Side-chain edits in a minibinder against a bacterial NRDE family protein

The target is a bacterial NRDE family protein, or possibly one domain of it: MCSIVILRQSDNEWPLIIGANRDEMASRKCLPPGRHWEDRPHVFAGKDLEAGGTWLGINTEGLVVAIMNRMDTLGPMEDKRSRGELVLEALDHADASESLNALIEIEKDSYRGFNMFIGDNLNAYWIKSDESSSFIEYFNIPDGLSMITAYDRNDISSGRIKNYLSKFSLATTPEPSKDEWQDWETLLGSTYCHNNEPLSAMCVKTDIGFQTVSSCLIAVPGFQPNRGSKKPVFRYANGSPDIHSFEELEI

The starting binder is: GISLSDIIRDDPFMKALEKEASKLRAKLAAGEATPEEEAKLQRLEALADEYLRRRYGEDNARAYRRKIR

Structure prediction before any mutation:
Amino acid sequence: MCSIVILRQSDNEWPLIIGANRDEMASRKCLPPGRHWEDRPHVFAGKDLEAGGTWLGINTEGLVVAIMNRMDTLGPMEDKRSRGELVLEALDHADASESLNALIEIEKDSYRGFNMFIGDNLNAYWIKSDESSSFIEYFNIPDGLSMITAYDRNDISSGRIKNYLSKFSLATTPEPSKDEWQDWETLLGSTYCHNNEPLSAMCVKTDIGFQTVSSCLIAVPGFQPNRGSKKPVFRYANGSPDIHSFEELEI
Amino acid sequence: GISLSDIIRDDPFMKALEKEASKLRAKLAAGEATPEEEAKLQRLEALADEYLRRRYGEDNARAYRRKIR
Repeated sequence: MCSIVILRQSDNEWPLIIGANRDEMASRKCLPPGRHWEDRPHVFAGKDLEAGGTWLGINTEGLVVAIMNRMDTLGPMEDKRSRGELVLEALDHADASESLNALIEIEKDSYRGFNMFIGDNLNAYWIKSDESSSFIEYFNIPDGLSMITAYDRNDISSGRIKNYLSKFSLATTPEPSKDEWQDWETLLGSTYCHNNEPLSAMCVKTDIGFQTVSSCLIAVPGFQPNRGSKKPVFRYANGSPDIHSFEELEI
Repeated sequence: GISLSDIIRDDPFMKALEKEASKLRAKLAAGEATPEEEAKLQRLEALADEYLRRRYGEDNARAYRRKIR
């Protein structure tokens, strides 16, 4: 299971900031973010070594894509393609609008239900594919704070959204130009949960090896008169973010 | 759909969870479980319920609760 926190601030020097936690069995093999597909030199992402795709990435144009499984109502698992390949497909486009137009035309029935985030410094979208619809739906993500998990955007049926959306809204927004990320990094590493439901924490811990295995922060800069002076920022915790520091990676 | 026994066999989370829970249930049935081991079993069963509700829906969580009675 994955979660993403999204801040849109259209008039800011950093119009898009996201945080994302990956929850998985610790034994599932992956590679940290990097260039892992020789036919896609434009893609910077972690690699799922079992399925061959990814859950979150950025391309050389500043397009960010992440995918999360939806809560499934039950259906056959046979003959379904890996949803991680959709992230790679989405990252093959120059901007969020082109990527959206390609993704809403996929063969929906080839995949199990998912939520996808597609965003750049101008536009951000949530794509929803579930079994109750014959079409893929999409929505603009509004300015301000959003969270997406296995549920609809900001749906408090998600324990994680219920516990943390308000905490993120009260937190100090990251300021990448000043290298200030502390409140969001603290919240991404928070193990706090209500009712002893550990899967509702931002940083998940269980007795069976299912946990938050990595976390990242991405900031995409707006258009500037001197474009050569700003690049996207990618920070990564290679392990559980409650005890592993975030470090800036070179895209 | 997917049955509970298929989920336990194939889902790594549920497989790992039930491997541990089965050991603890065997100890409990033999009268050899400590209070800490009984508490751990209760936590694992609650975690399974939370996971099944979130991943597979309420029907599978309900089937699990009936199975472990």

Every structure and binding effect described here is a computed prediction, and none has been measured.

Problem 1. The starting binder is our working design. Its Leu44, in helix 3, only grazes target Asp207 and Ile208. Is Leu44Tyr predicted to be a gain-of-affinity substitution?

Solution. No, predicted affinity is essentially unchanged. The tyrosine does settle against both target residues, but the added contact apparently brings no net benefit. We keep Leu44.

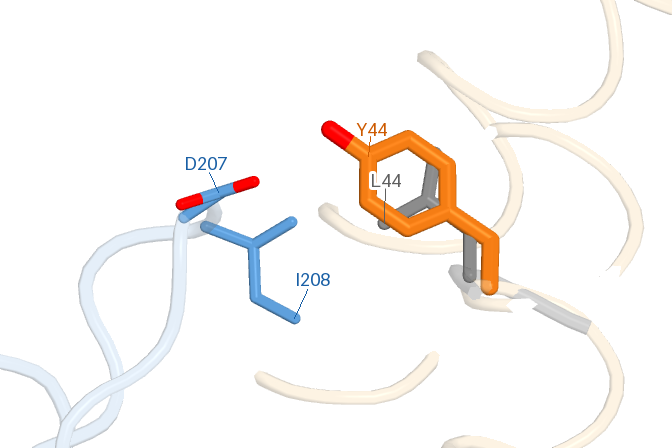
Leu44Tyr is shown with the old side chain in gray, the new one in orange, and target Asp207 and Ile208 in blue. Each close-up shows one of several predicted models, with close polar atoms joined by dashes; the text goes by what most predictions agree on, which may be fewer bonds.

Problem 2. Binder Glu50, in helix 3, lies against target Glu197 and Leu199 and hydrogen bonds to the Leu199 backbone, with its negative charge close to that of Glu197. If the binder carried Glu50Gly, would its predicted binding get stronger?

Solution. No, it is predicted to weaken sharply instead, and the binder cannot be placed reliably. Glycine removes the like charge, but also the hydrogen bonding group and the packing surface, and it tends to loosen helices. Any of these costs could matter. Glu50 stays.

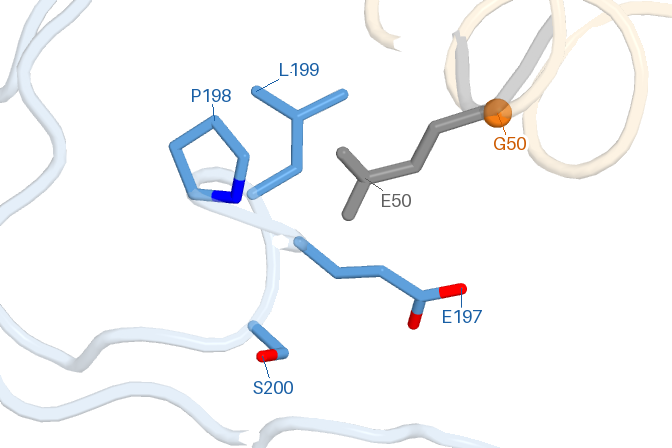
Glu50Gly is laid onto the working design's pose, beside target Glu197, Pro198, Leu199 and Ser200.

Problem 3. Binder Leu17, in helix 2, rests on target Ile208. Should we expect Leu17Met to leave binding intact, or change it?

Solution. Expect a change, much for the worse. No dependable pose emerges, so contacts cannot explain the loss. Perhaps the longer, more flexible methionine fits poorly beside Ile208. The edit is dropped.

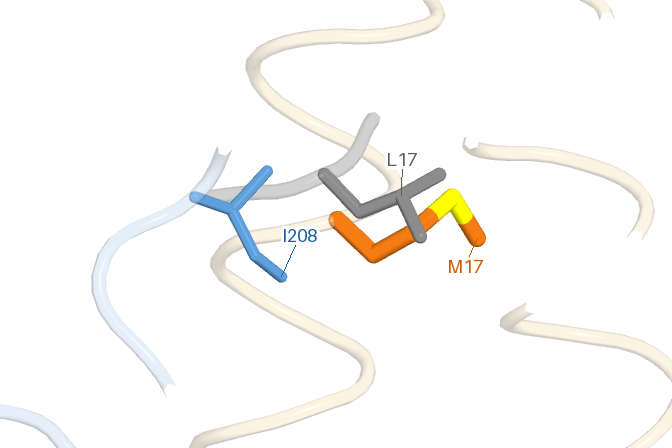
Leu17Met is shown next to target Ile208.

Problem 4. Binder Tyr56, in helix 3, leans on Leu74 in a target loop. Is Tyr56Asn predicted to raise affinity?

Solution. No, computed affinity stays about level. The asparagine finds no lasting partner and the binder shifts. Binder Ala16 now meets target Met25, and binder Glu20 and Leu44 meet target Ile208, while binder Leu47 leaves target Leu199 and Thr206, and binder Glu50 stops pressing on target Glu197. These gains and losses may cancel. Tyr56 remains.

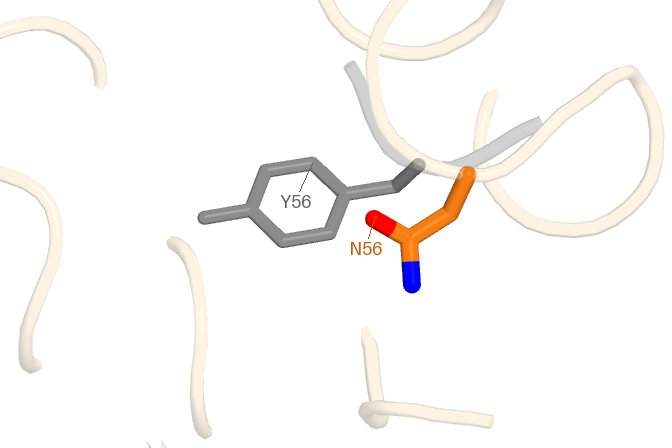
Tyr56Asn is shown with the old binder laid onto the variant's pose and no target residue near enough to draw.

Problem 5. Binder Phe13, in helix 2, sits against target Ile208 and Phe210. If the binder carried Phe13His, would its modelled binding get stronger?

Solution. No, modelled binding would be far weaker, with no trustworthy placement on the target. Histidine keeps a ring but adds polar nitrogens, which these two hydrophobic side chains probably cannot satisfy. The working design is unchanged.

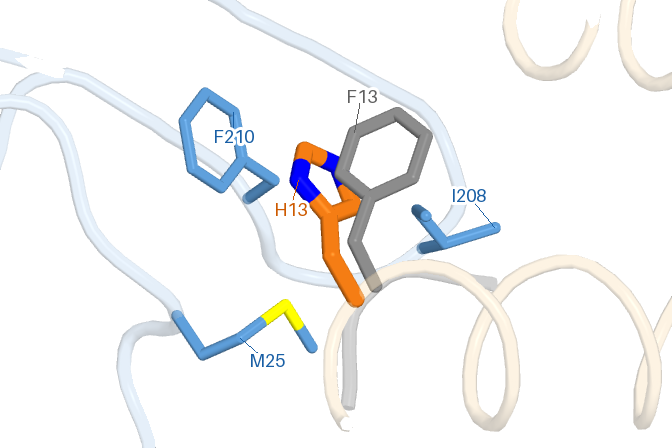
Phe13His is laid onto the working design's pose, near target Met25, Ile208 and Phe210.

Problem 6. Return to binder Glu50, which touches target Glu197 and hydrogen bonds to the backbone of target Leu199. Should we expect Glu50Phe to preserve binding, or alter it?

Solution. Alter it, for the worse, according to the prediction. The pose becomes uncertain. Phenylalanine offers ample surface but no side-chain hydrogen bond, which suggests that bulk cannot replace that polar link. We retain the glutamate.

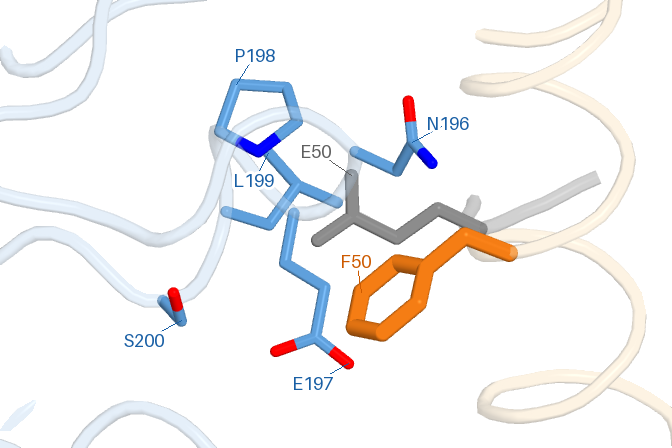
Glu50Phe appears with target Asn196, Glu197, Pro198, Leu199 and Ser200.

Problem 7. Leucine is close to glutamate in size and is comfortable in a helix. At the same spot, against target Glu197 and Leu199, is Glu50Leu a predicted gain in affinity?

Solution. No, it greatly reduces predicted affinity, and again the binder has no well-defined position. Since a good helix former also loses, helix stability is unlikely to be the whole story, and the missing carboxylate is the likelier cause. We set the edit aside.

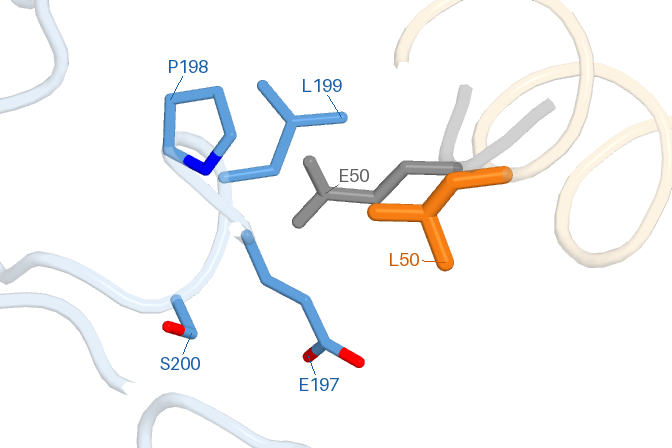
Glu50Leu is drawn beside target Glu197, Pro198, Leu199 and Ser200.

Problem 8. Consider again binder Phe13, whose ring contacts target Ile208 and Phe210. If the binder carried Phe13Val, would its predicted binding get stronger?

Solution. Yes, it is predicted to get stronger. Val13 keeps target Phe210 and trades Ile208 for Met25, so both its partners lie in strands. Binder Ala16 reaches target Ile208 and binder Tyr51 reaches target Phe210, though binder Leu47 loses target Pro198. A smaller side chain that is still nonpolar seems to let its neighbours seat better. Phe13Val enters the working design.

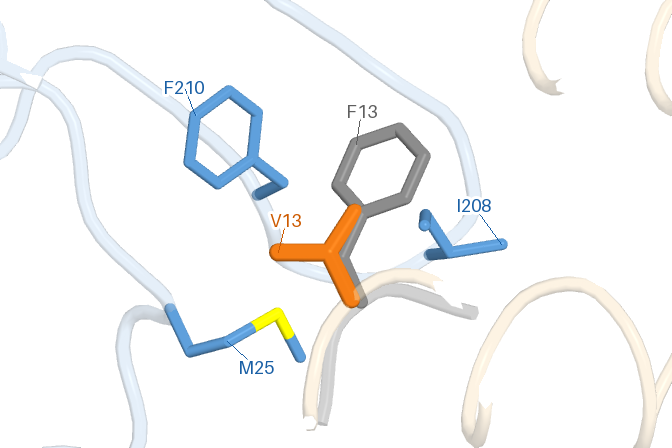
Phe13Val is shown among target Met25, Ile208 and Phe210.

Problem 9. With Val13 in place, binder Glu50 still lies along target Glu197 and Leu199 and bonds to the latter's backbone. Tyrosine can also form hydrogen bonds. Should we expect Glu50Tyr to leave binding intact, or change it?

Solution. Expect a large change for the worse, with no convincing bound arrangement. A neutral hydroxyl at the tip of a rigid ring probably cannot reproduce the way a carboxylate meets that backbone. Glu50 is kept.

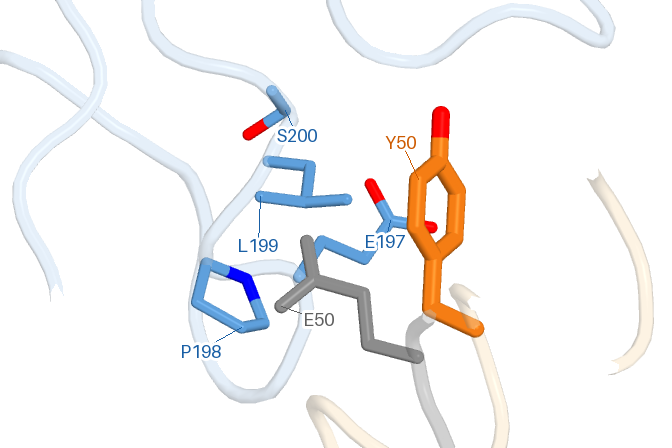
Glu50Tyr appears alongside target Glu197, Pro198, Leu199 and Ser200.

Problem 10. Binder Arg55, in helix 3, hydrogen bonds to target Thr73 and sits near another positive residue, target Arg83. Is Arg55Val predicted to be a gain-of-affinity substitution?

Solution. Yes, predicted affinity improves greatly. Val55 nestles against target Met1, and its backbone hydrogen bonds to the backbone of target Asp72. The likely explanation is that charge repulsion is relieved while a compact side chain lets the two main chains approach. The working design takes on Arg55Val.

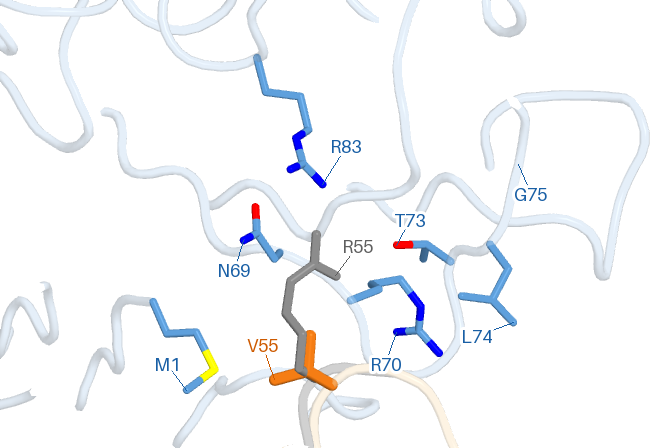
Arg55Val is shown with nearby target residues including Met1, Arg70, Thr73 and Arg83.

Problem 11. Binder Val55 now touches target Met1 and shares a backbone hydrogen bond with target Asp72. If the binder carried Val55Lys, would its computed binding get stronger?

Solution. No, computed binding would weaken severely. The lysine only skims target Met1 and the loop from Arg70 to Thr73, and the backbone bond is gone. A new contact between binder Ile7 and target Leu74 does not make up for it. Both lysine and arginine trail valine, suggesting that this site disfavors long, positive side chains. Val55 stays.

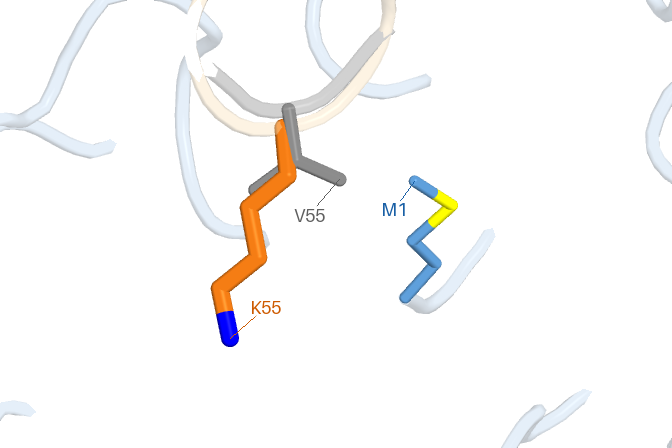
Val55Lys is drawn next to target Met1.

Problem 12. In the present working design, binder Tyr56 just brushes target Asp72. Should we expect Tyr56Trp to leave binding as it is, or change it?

Solution. Expect it to change for the worse. Both Trp56 and binder Ile2 gain contact with target Met77, so the contacts alone do not account for the decline. The larger ring may be awkward to accommodate beside this part of the target. We keep the tyrosine.

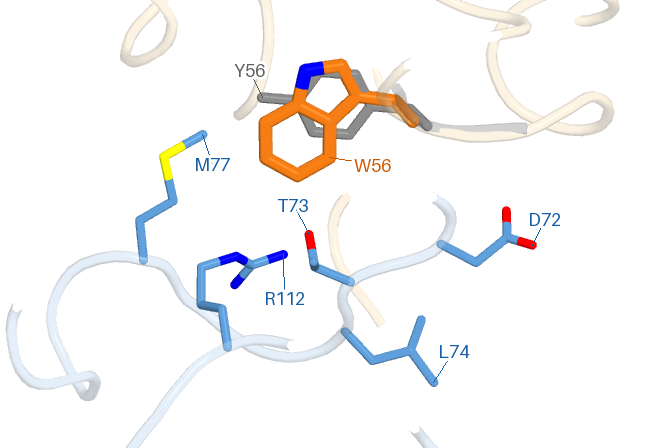
Tyr56Trp appears with target Asp72, Thr73, Leu74, Met77 and Arg112.

Problem 13. Back in helix 2, binder Leu17 still rests on target Ile208. Is Leu17Ala predicted to increase affinity?

Solution. No, predicted affinity is about the same. Alanine hardly reaches Ile208, but binder Leu47 now lies against that residue and may compensate. The edit is not carried forward from this round.

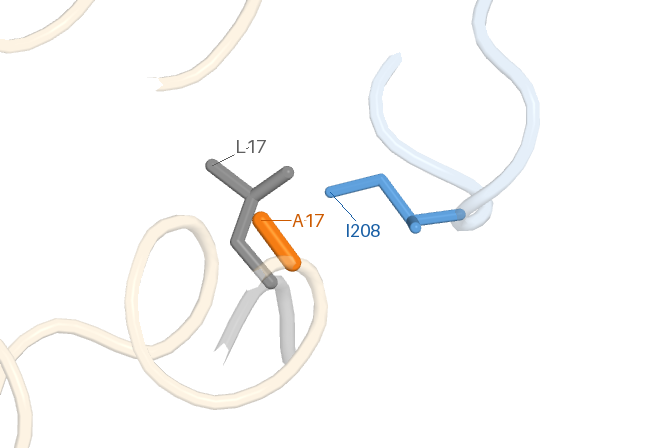
Leu17Ala is shown beside target Ile208.

Problem 14. Binder Glu20, also in helix 2, makes only glancing contact with the hydrophobic target Ile208. If the binder carried Glu20Leu, would its predicted binding get stronger?

Solution. No, it is predicted to become much weaker. The binder adopts a different pose, with Leu20 against target His42, Asp92 and His93. An added hydrophobic patch may favor a competing placement instead of reinforcing the existing one. Glu20 remains.

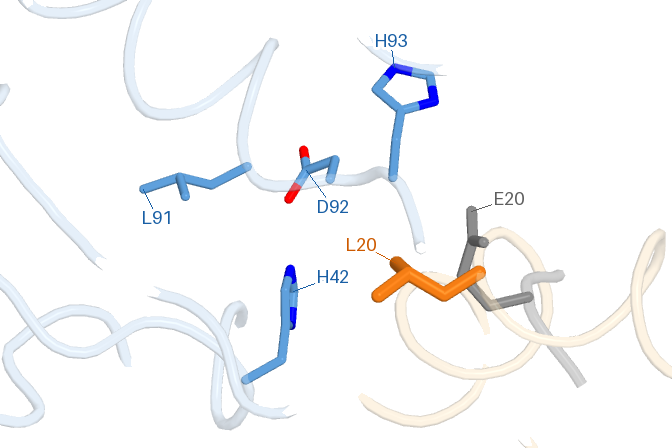
Glu20Leu is shown with the old binder laid onto the variant's pose, near target His42, Leu91, Asp92 and His93.

Problem 15. Binder Leu47, in helix 3, fits against target Leu199 and Thr206. Should we expect Leu47Val to leave binding intact, or change it?

Solution. The prediction is a change for the worse. Valine holds on to Thr206 but exchanges Leu199 for target Pro198. Binder Ala46 gains target Pro198 and binder Arg54 gains target Met1. Meanwhile target Glu197 loses both its salt bridge to binder Arg53 and its closeness to the charge of binder Glu50. The shorter, beta-branched side chain probably seats this helix less well. We stay with Leu47.

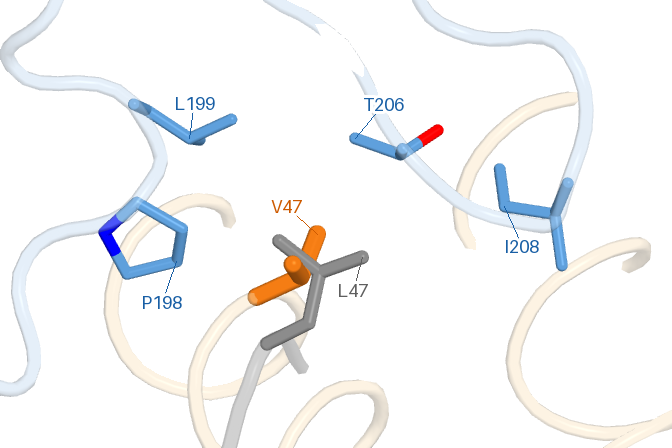
Leu47Val is drawn among target Pro198, Leu199, Thr206 and Ile208.

Problem 16. Binder Arg54, in helix 3, forms a salt bridge with target Glu197 and lies across target Leu199. Is Arg54Ile a predicted gain-of-affinity substitution?

Solution. Yes, predicted affinity improves. Isoleucine gives up the salt bridge and keeps the Leu199 contact. A compact hydrophobic side chain may suit that leucine better than a flexible, charged one, and binder Arg53 is still available to pair with Glu197. Arg54Ile joins the working design.

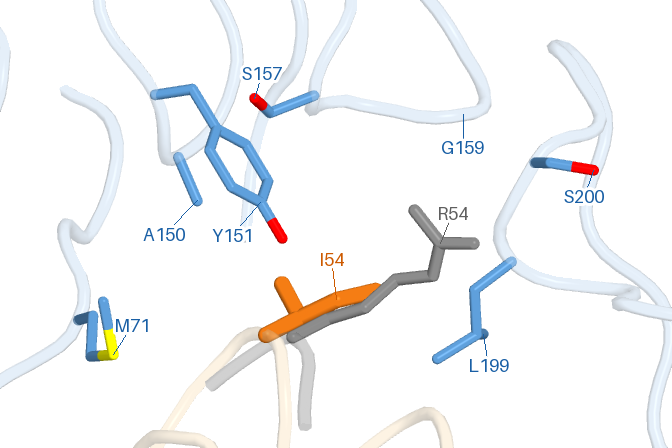
Arg54Ile is shown with surrounding target residues including Met71, Ala150, Tyr151 and Leu199.

Problem 17. The working design now holds Val13, Ile54 and Val55, and its Leu17 continues to touch target Ile208. If this binder carried Leu17Ala, would its modelled binding get stronger?

Solution. Yes, this time modelled binding would get stronger. Ala17 again scarcely meets Ile208, and binder Tyr51 loses target Phe210. However, binder Ile2, in a loop, gains a backbone-to-backbone hydrogen bond with target Thr73 and settles on target Leu74 and Gly75. The benefit therefore looks indirect, perhaps from a small adjustment in how the binder sits. Only Arg54Ile separates this round from round 13, so an edit's value can depend on its background. Leu17Ala is kept.

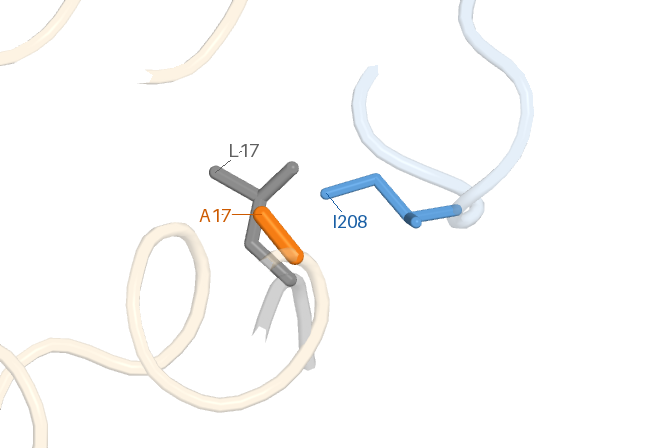
Leu17Ala is drawn with target Ile208.

The best design overall carries Phe13Val + Leu17Ala + Arg54Ile + Arg55Val and is predicted to bind far better than the starting binder. Its sequence is: GISLSDIIRDDPVMKAAEKEASKLRAKLAAGEATPEEEAKLQRLEALADEYLRIVYGEDNARAYRRKIR

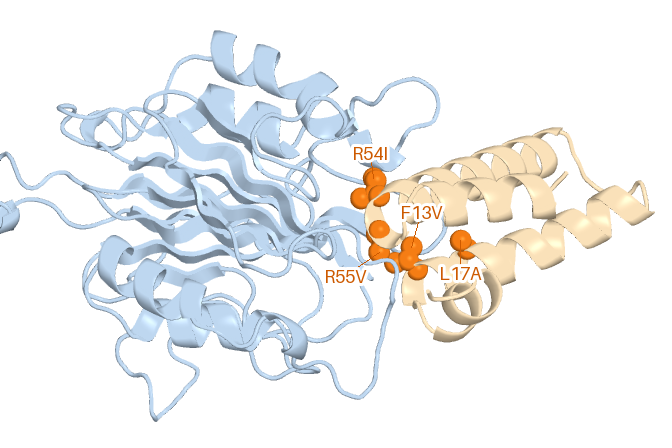
The whole final complex shows the target in pale blue and the binder in pale orange, with side chains that differ from the start as orange spheres.

What, then, does this target want? In the final interface, which is modelled with confidence, binder helix 3 gathers Leu47, Tyr51 and Ile54 around target Leu199, with Ile54 also reaching target Tyr151. The predictions favor hydrophobic side chains of suitable shape here: leucine over valine at 47, and isoleucine over arginine at 54. Among them belongs binder Glu50, which hydrogen bonds to the backbone of target Leu199 and Ser200 and outperforms every replacement tried, despite the like charge nearby. Binder Arg43 and Arg53 add salt bridges to target Asp207 and Glu197 respectively, although no round tests them directly.

Elsewhere the predictions favor small nonpolar side chains: valine at binder position 13 against target Met25 and Phe210, alanine at 17 once Ile54 is present, and valine at 55. The backbones of binder Val55 and Ile2 then hold the target loop at Asp72 and Thr73. On the binder, the predictions argue against positive charge at 55, histidine at 13, methionine at 17 and leucine at 20, and they give no reward for extra bulk at 44 or 56.